Our target is a metal-binding protein from Alphaproteobacteria, possibly a single domain of it.

Target sequence: MAAPGVTVFVCVSCRDGGDADMRPGALLLEALRARLTERKLDIAVEPVECLAVCKRPATVAFAGDGKWTYVIGDLDGGVHVDELIDSAQSFAATDNGIVAWKDRPACFKKGVVSRTPPLR

Starting nanobody, numbered sequentially along the chain: EVQLVESGGGLVQAGGSLGLSCSASGLTYIIVLMGWYRQAPGKQREFVARIFYLGSTKYADTVKGRFTISRDNAKNTVYLQMNSLKPEDTAVYYCSSIDINLRRYWGQGTLVTVSS

Modelled complex:
């Protein structure tokens, strides 16, 4: 199978002091997987133990071969999973991971913590 | 406008069984997590069981092997089958759910009384 053009890494280890039955990143991971199944979309979503942004949970990273890697935080308390999915699709469609500002949903604007150039 | 309605609570003898259900209505978004919590008089609310949209479950240690959670995604309904009931299981049982936007909802609760 050809590479999907994006992998969404979801930090599952950070606590926000909330419900003891599930951490915010683990809930976000399950929400993304459920919605992707419902929408029949084949986007790679993988858990990671830490993205070093525990003060701004929940946190994800968008990565792909030859693309800038984006870390996005503050994904609780009102972030719509569909915005993340749309952002991942837009990222996947680029050659270098850079999505035009006008085409970014809200979560992919002020929530961006950092971006890192591709190794090439 | 999202409402969770529990049913199935009541009085049961120790060693008996009881099935709870909870239906969600008024939904704009799919429900990622559905679950049950309980609160005995004078005690803090405690986790009982939860089930994700795709079927993954988790149980409190105190109910493992006796309680089974399941859900019907088409009906937005969660069930809790409680077997081998003990007086310690006496509590108000609350249904809870979390939608894809990570918003949590609570039901009004249904009383389960287990007599010895």
């Amino acid at each position: 199978m050809a590479a999907p053009g994006v992998t969404v890494f979801v930090c599952v280890s950070c606590r926000d002091g909330g419900d003891a039955d599930m951490r915010p990143g683990a809930l976000l991971l399950e929400a993304l997987r459920a919605r992707l199944t419902e929408r029949k979309l084949d986007i790679a979503v993988e858990p990671v133990e830490c993205l070093a942004v525990c003060k701004r949970p929940a946190t994800v990273a968008f990565a792909g071969d030859g693309k800038w890697t984006y870390v996005i935080g503050d994904l609780d308390g009102g972030v719509h999973v569909d915005e993340l999915i749309d952002s991942a699709q837009s990222f996947a469609a680029t050659d270098n991971g850079i999505v035009a500002w006008k085409d970014r949903p809200a979560c992919f604007k002020k929530g961006v913590v950092s971006r890192t150039p591709p190794l090439r | 406008e999202v409402q969770l309605v529990e049913s199935g609570g009541g009085l049961v003898q120790a060693g008996g069984s009881l099935g709870l259900s909870c239906s969600a209505s008024g939904l704009t978004y799919i429900i990622v997590l559905m679950g049950w919590y309980r609160q005995a008089p004078g005690k803090q609310r405690e986790f009982v069981a939860r089930i994700f949209y795709l079927g993954s479950t988790k149980y409190a240690d105190t109910v493992k092997g006796r309680f089974t959670i399941s859900r019907d995604n088409a009906k937005n309904t969660v069930y809790l089958q409680m077997n081998s009931l003990k007086p310690e299981d006496t509590a108000v049982y609350y249904c809870s759910s979390i939608d894809i936007n990570l918003r949590r909802y609570w039901g009004q609760g249904t009383l389960v009384t287990v007599s010895s």

The structures and binding changes here are computed predictions, not observations.

We begin with tyrosine in place of the binder's Leu102, and the predicted result is a loss relative to our template, the best design so far. This CDR3 leucine rests against the target's Leu27. The variant cannot be placed reliably, so perhaps the larger ring does not fit this arrangement.

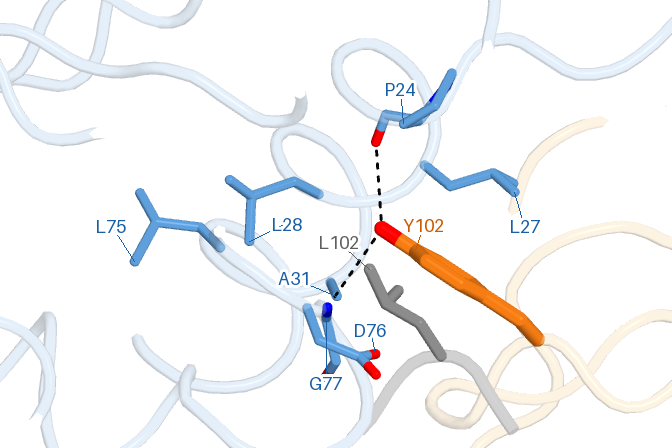
Tyrosine in place of Leu102 near the target's Leu27 and Leu28, with the old side chain gray, the new one orange and target residues blue. In every panel, a dashed line is a polar contact in that particular model; some don't hold up in repeat predictions, and the text doesn't count them.

Next, binding after valine in place of Ile30 and glutamate in place of Asn101: reduced, in the prediction. In CDR1, Ile30 lies against the target's Ala34 and Glu38, while Asn101 in CDR3 hydrogen-bonds to its His80. No clear binding geometry emerges, and either mutation could be responsible.

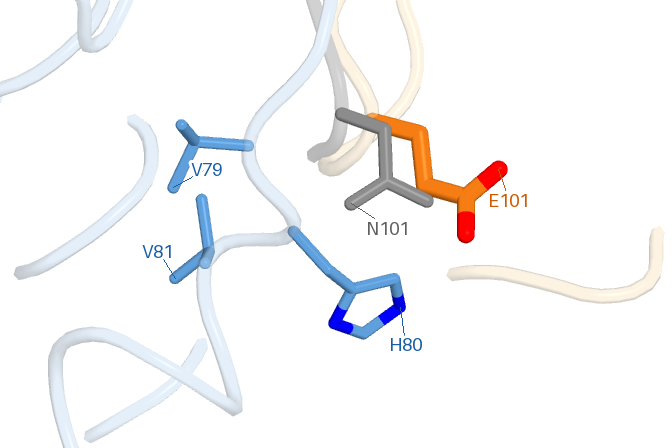
Glutamate in place of Asn101, with the target's Val79, His80 and Val81.

With glycine in place of Ile30 and lysine in place of Val32, the binder is expected to hold the target more loosely. Val32, also in CDR1, sits on the target's Glu30 and Ala31. The new placement is uncertain, but removing one hydrophobic side chain and making the other charged plausibly weakens packing along this helix.

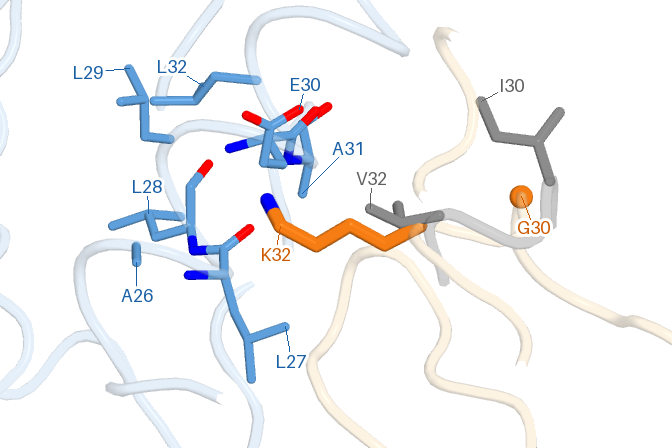
Glycine in place of Ile30 and lysine in place of Val32, overlaid on the template's pose near the target's Glu30 and Ala31.

Now we examine phenylalanine in place of Tyr53 and valine in place of Ile100, and the computed result is a loss. Tyr53 in CDR2 meets the target's Ala34, and Ile100 in CDR3 meets its Val81. Only a hydroxyl and a methyl go, yet the docking becomes unreliable, and the contacts do not say why.

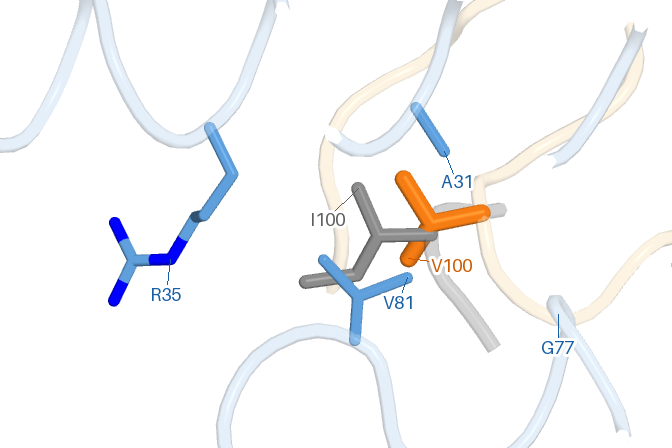
Valine in place of Ile100, with the target's Ala31, Arg35 and Val81.

Predicted binding after leucine in place of Ile30 and tryptophan in place of Val32: reduced. Both stay hydrophobic, but the variant finds no convincing position. Tryptophan may be too bulky for valine's spot against the target's Glu30 and Ala31.

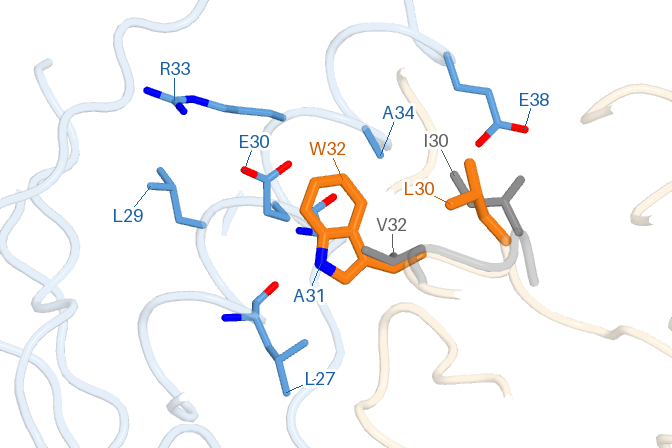
Leucine in place of Ile30 and tryptophan in place of Val32, overlaid on the template's pose near the target's Glu30, Ala31 and Ala34.

As for asparagine in place of Ile30 with methionine in place of Arg50, the modelled grip is looser. Arg50 in CDR2 only grazes the target's Met22, and asparagine is a polar substitute for the isoleucine on its Ala34. With no dependable geometry, we cannot divide the blame.

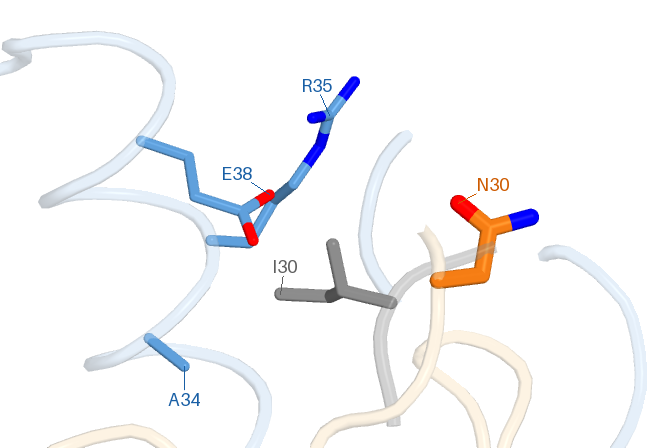
Asparagine in place of Ile30, with the target's Ala34, Arg35 and Glu38.

For leucine in place of Ile30 and serine in place of Tyr53, the prediction is a loss against the template. Both original residues cover the target's Ala34, and serine offers far less surface than a ring. That is a possible explanation, though the variant's placement is unresolved.

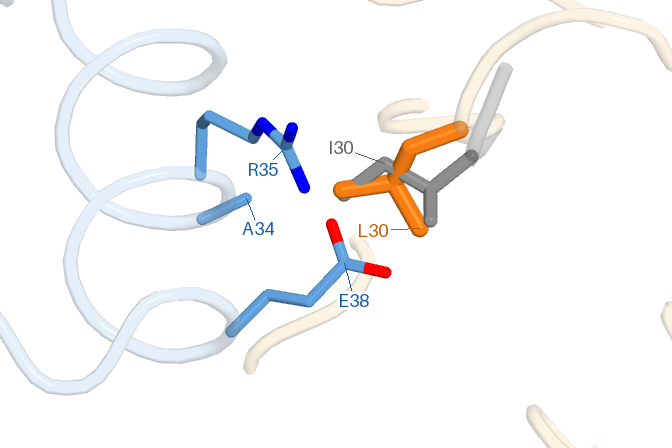
Leucine in place of Ile30, overlaid on the template's pose near the target's Ala34 and Glu38.

Computed binding after glycine in place of Phe52 and lysine in place of Asn101: improved. The CDR2 phenylalanine lies on the target's Met22 and Glu30, whereas glycine just brushes Glu30. Lysine gives up the hydrogen bond to the target's His80 and skims its Gly78.

But the whole binder shifts. Its Leu33 now packs against the target's Glu30, its Arg50 against Met22, and its Tyr53 against Thr37. Removing the ring may let these neighbors settle in, although the mutations are not tested separately. We carry both forward.

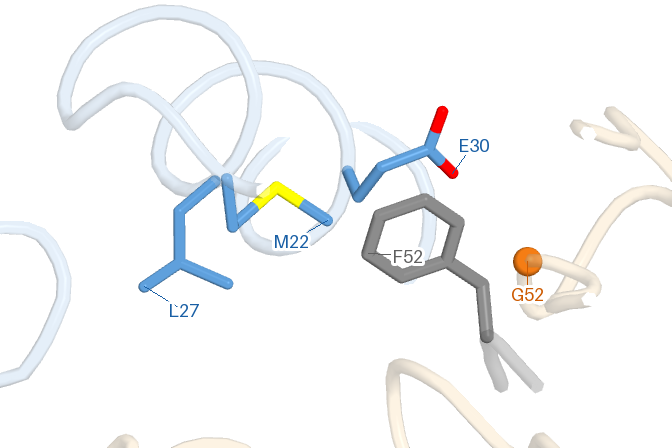
Glycine in place of Phe52, with the target's Met22, Leu27 and Glu30.

With proline in place of Gly52 and histidine in place of Tyr53, we expect much looser binding. Proline constrains the backbone, and histidine is smaller and more polar than the ring covering the target's Ala34 and Thr37. Either could explain why no credible complex emerges.

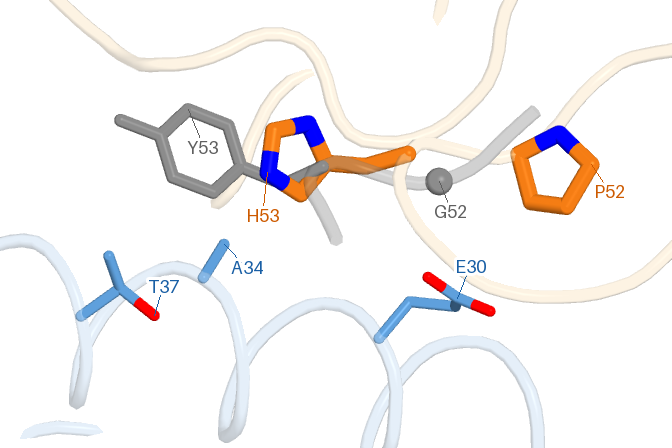
Proline in place of Gly52 and histidine in place of Tyr53, with the target's Glu30, Ala34 and Thr37.

We turn to glutamate in place of Tyr29 and isoleucine in place of Val32, and the predicted result is a gain. Tyr29 in CDR1 has no stable contact, while glutamate lightly touches the target's oppositely charged Arg35. Isoleucine keeps valine's contact with the target's Ala31 but not with Glu30. Charge attraction or a snugger fit may help, and both mutations join the template.

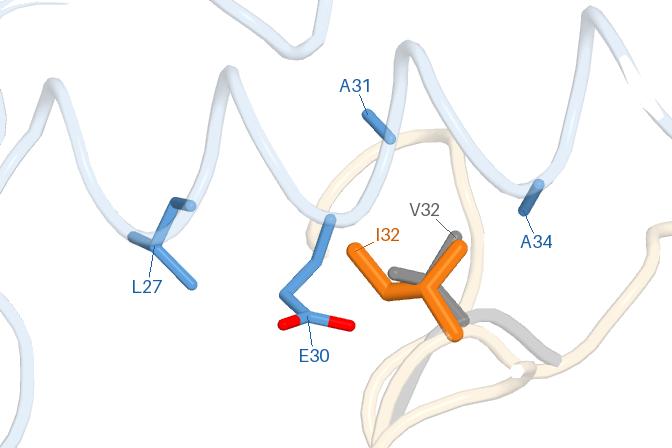
Isoleucine in place of Val32, with the target's Glu30, Ala31 and Ala34.

Modelled binding after isoleucine in place of Gly52 and alanine in place of Lys101: reduced. Isoleucine reaches the target's Met22 and Glu30, and alanine packs on its Gly78. The binder's Glu29 even gains a salt bridge to Arg35, and its Phe47 and Arg50 meet Asp21. However, its Ile30 comes off the target's Ala34, Leu33 off Glu30, and Arg50 off Met22. Filling the space at 52 seems to displace more useful packing.

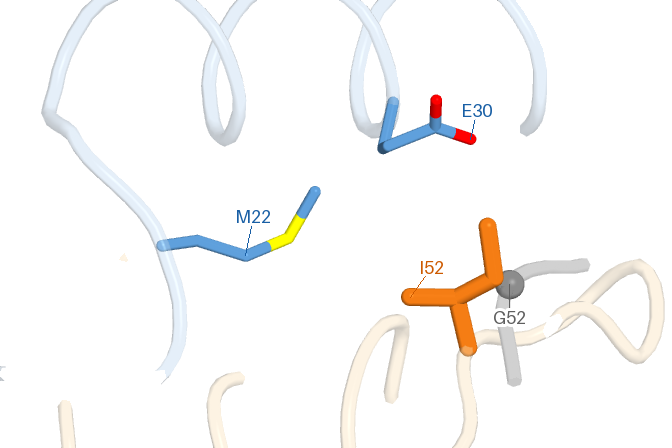
Isoleucine in place of Gly52, with the target's Met22 and Glu30.

Given aspartate in place of Gly52 and tyrosine in place of Leu102, the binder is predicted to hold far more loosely. Leu102 by now contacts the target's Leu27, Gly77 and Gly78. The variant has no trustworthy placement, but aspartate would put a negative charge near the target's Glu30, where repulsion is plausible.

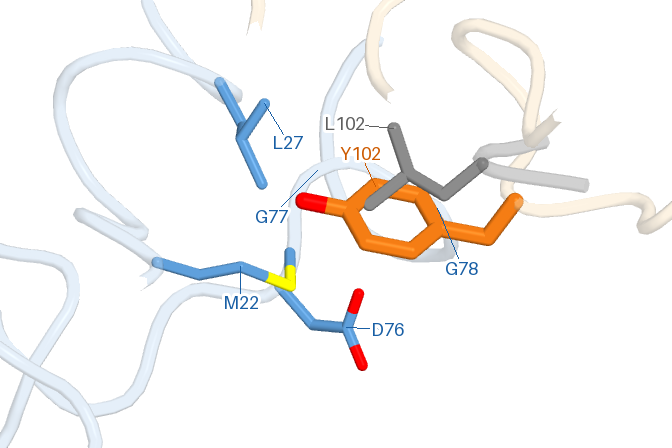
Tyrosine in place of Leu102, with the target's Leu27, Gly77 and Gly78.

We then examine glutamate in place of Leu33 and arginine in place of Leu102, and the computed result is a large loss. Leu33 in CDR1 lies on the target's Met22 and Glu30, and Leu102 on its Leu27. The docking is unresolved, but charges probably suit these packing sites poorly, especially an acid facing Glu30.

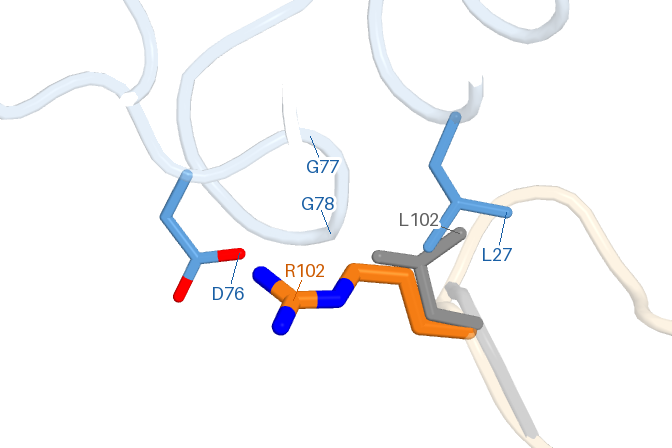
Arginine in place of Leu102, overlaid on the template's pose near the target's Leu27, Gly77 and Gly78.

Expected binding after proline in place of Gly52 and isoleucine in place of Leu102: reduced. Isoleucine keeps leucine's partners, and proline presses on the target's Glu30. Yet the binder's Ile30 loses the target's Ala34, Leu33 loses Glu30, and Leu54 loses Thr37. Again, a side chain at 52 may be holding neighbors off the helix.

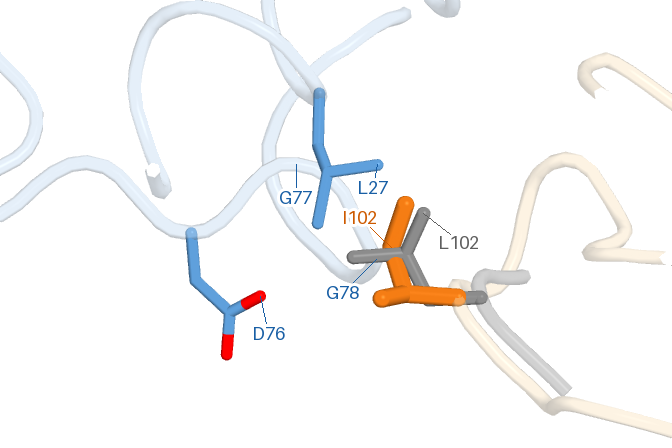
Isoleucine in place of Leu102, with the target's Leu27, Gly77 and Gly78.

With lysine in place of Ile100 alone, the modelled binding is much looser. In this template, the isoleucine packs against the target's Ala31 and Arg35. The variant cannot be confidently positioned, and I would suspect lost hydrophobic packing and repulsion from that arginine.

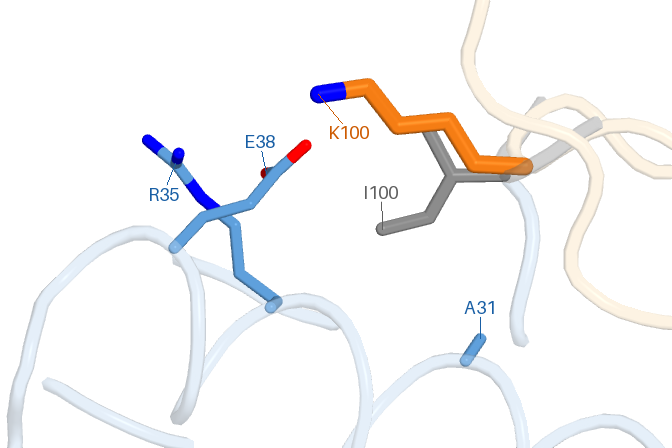
Lysine in place of Ile100, with the target's Ala31, Arg35 and Glu38.

Now we examine tyrosine in place of Leu102 by itself, and the predicted result is a gain. The ring keeps the contacts with the target's Leu27, Gly77 and Gly78, and tyrosine adds a hydrogen bond to the backbone of its Leu28. The binder's Ile32 and Leu33 also reach Leu27. We keep it.

The same mutation loses on the starting nanobody, so its value apparently depends on the intervening changes, perhaps through the shifted pose. It also loses on this template when paired with Asp52, which points to the aspartate as the problem there.

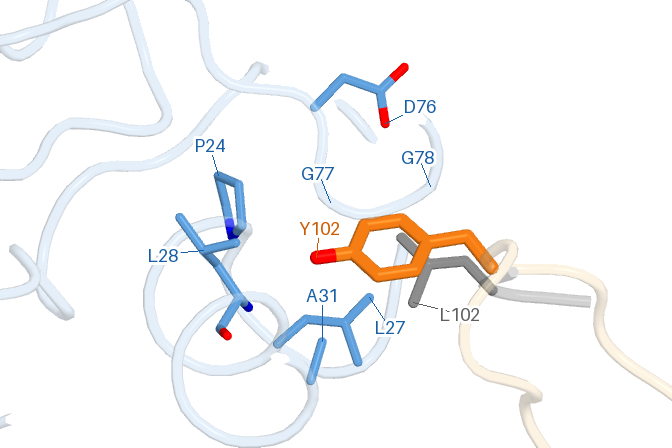
Tyrosine in place of Leu102, with the target's Leu27, Leu28, Gly77 and Gly78.

Predicted binding after valine in place of Leu54 and aspartate in place of Lys58, both in CDR2: improved. Valine retains the packing on the target's Arg33 and Thr37, and neither residue at 58 makes a lasting contact. The binder's Ile32 trades the target's Leu27 for Ala34, and its framework Tyr37 reaches Asp21. We keep both mutations, though the contacts do not reveal which helps.

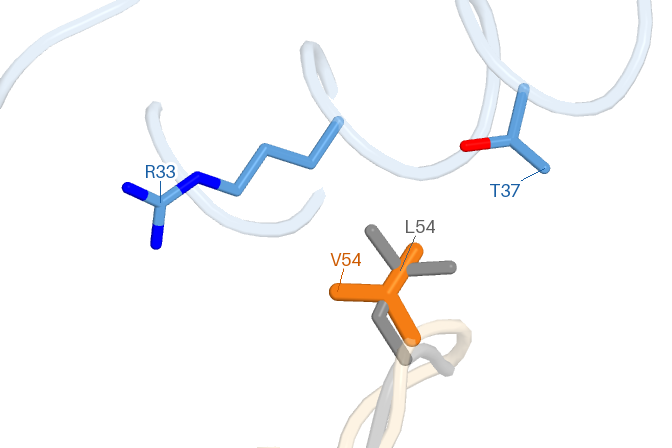
Valine in place of Leu54, with the target's Arg33 and Thr37.

That is our best design, carrying Glu29, Ile32, Gly52, Val54, Asp58, Lys101 and Tyr102. It is predicted to bind far better than the starting nanobody, with moderate confidence in the interface.

Final sequence: EVQLVESGGGLVQAGGSLGLSCSASGLTEIIILMGWYRQAPGKQREFVARIGYVGSTDYADTVKGRFTISRDNAKNTVYLQMNSLKPEDTAVYYCSSIDIKYRRYWGQGTLVTVSS

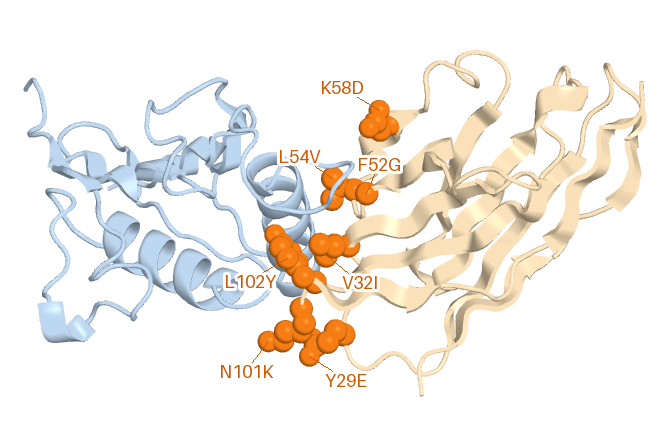
The final complex, with the target pale blue, the binder pale orange and side chains that differ from the start as orange spheres.

So what does this target want? The predictions favor hydrophobic packing along its helical face: the binder's Ile30, Ile32 and Tyr53 around Ala34, Val54 on Arg33 and Thr37, Leu33 on Met22 and Glu30, and Ile100 on Arg35. In this pose, they favor tyrosine at binder position 102, covering the target's Leu27 and bonding to its Leu28 backbone.

Polar partners complete the modelled interface. The binder's Tyr37 hydrogen-bonds to the target's Asp21, and its Ser56 to Glu30, while its Arg50 and Arg104 form salt bridges with Asp21 and Asp19, respectively.

The predictions argue against lysine at binder position 100. Less certainly, because those mutations come in pairs, they disfavor charge at 32, 33 or 102, a large ring at 32, and replacing Ile30 or Tyr53. At 52 they favor glycine, which appears to leave room for its neighbors to reach the target.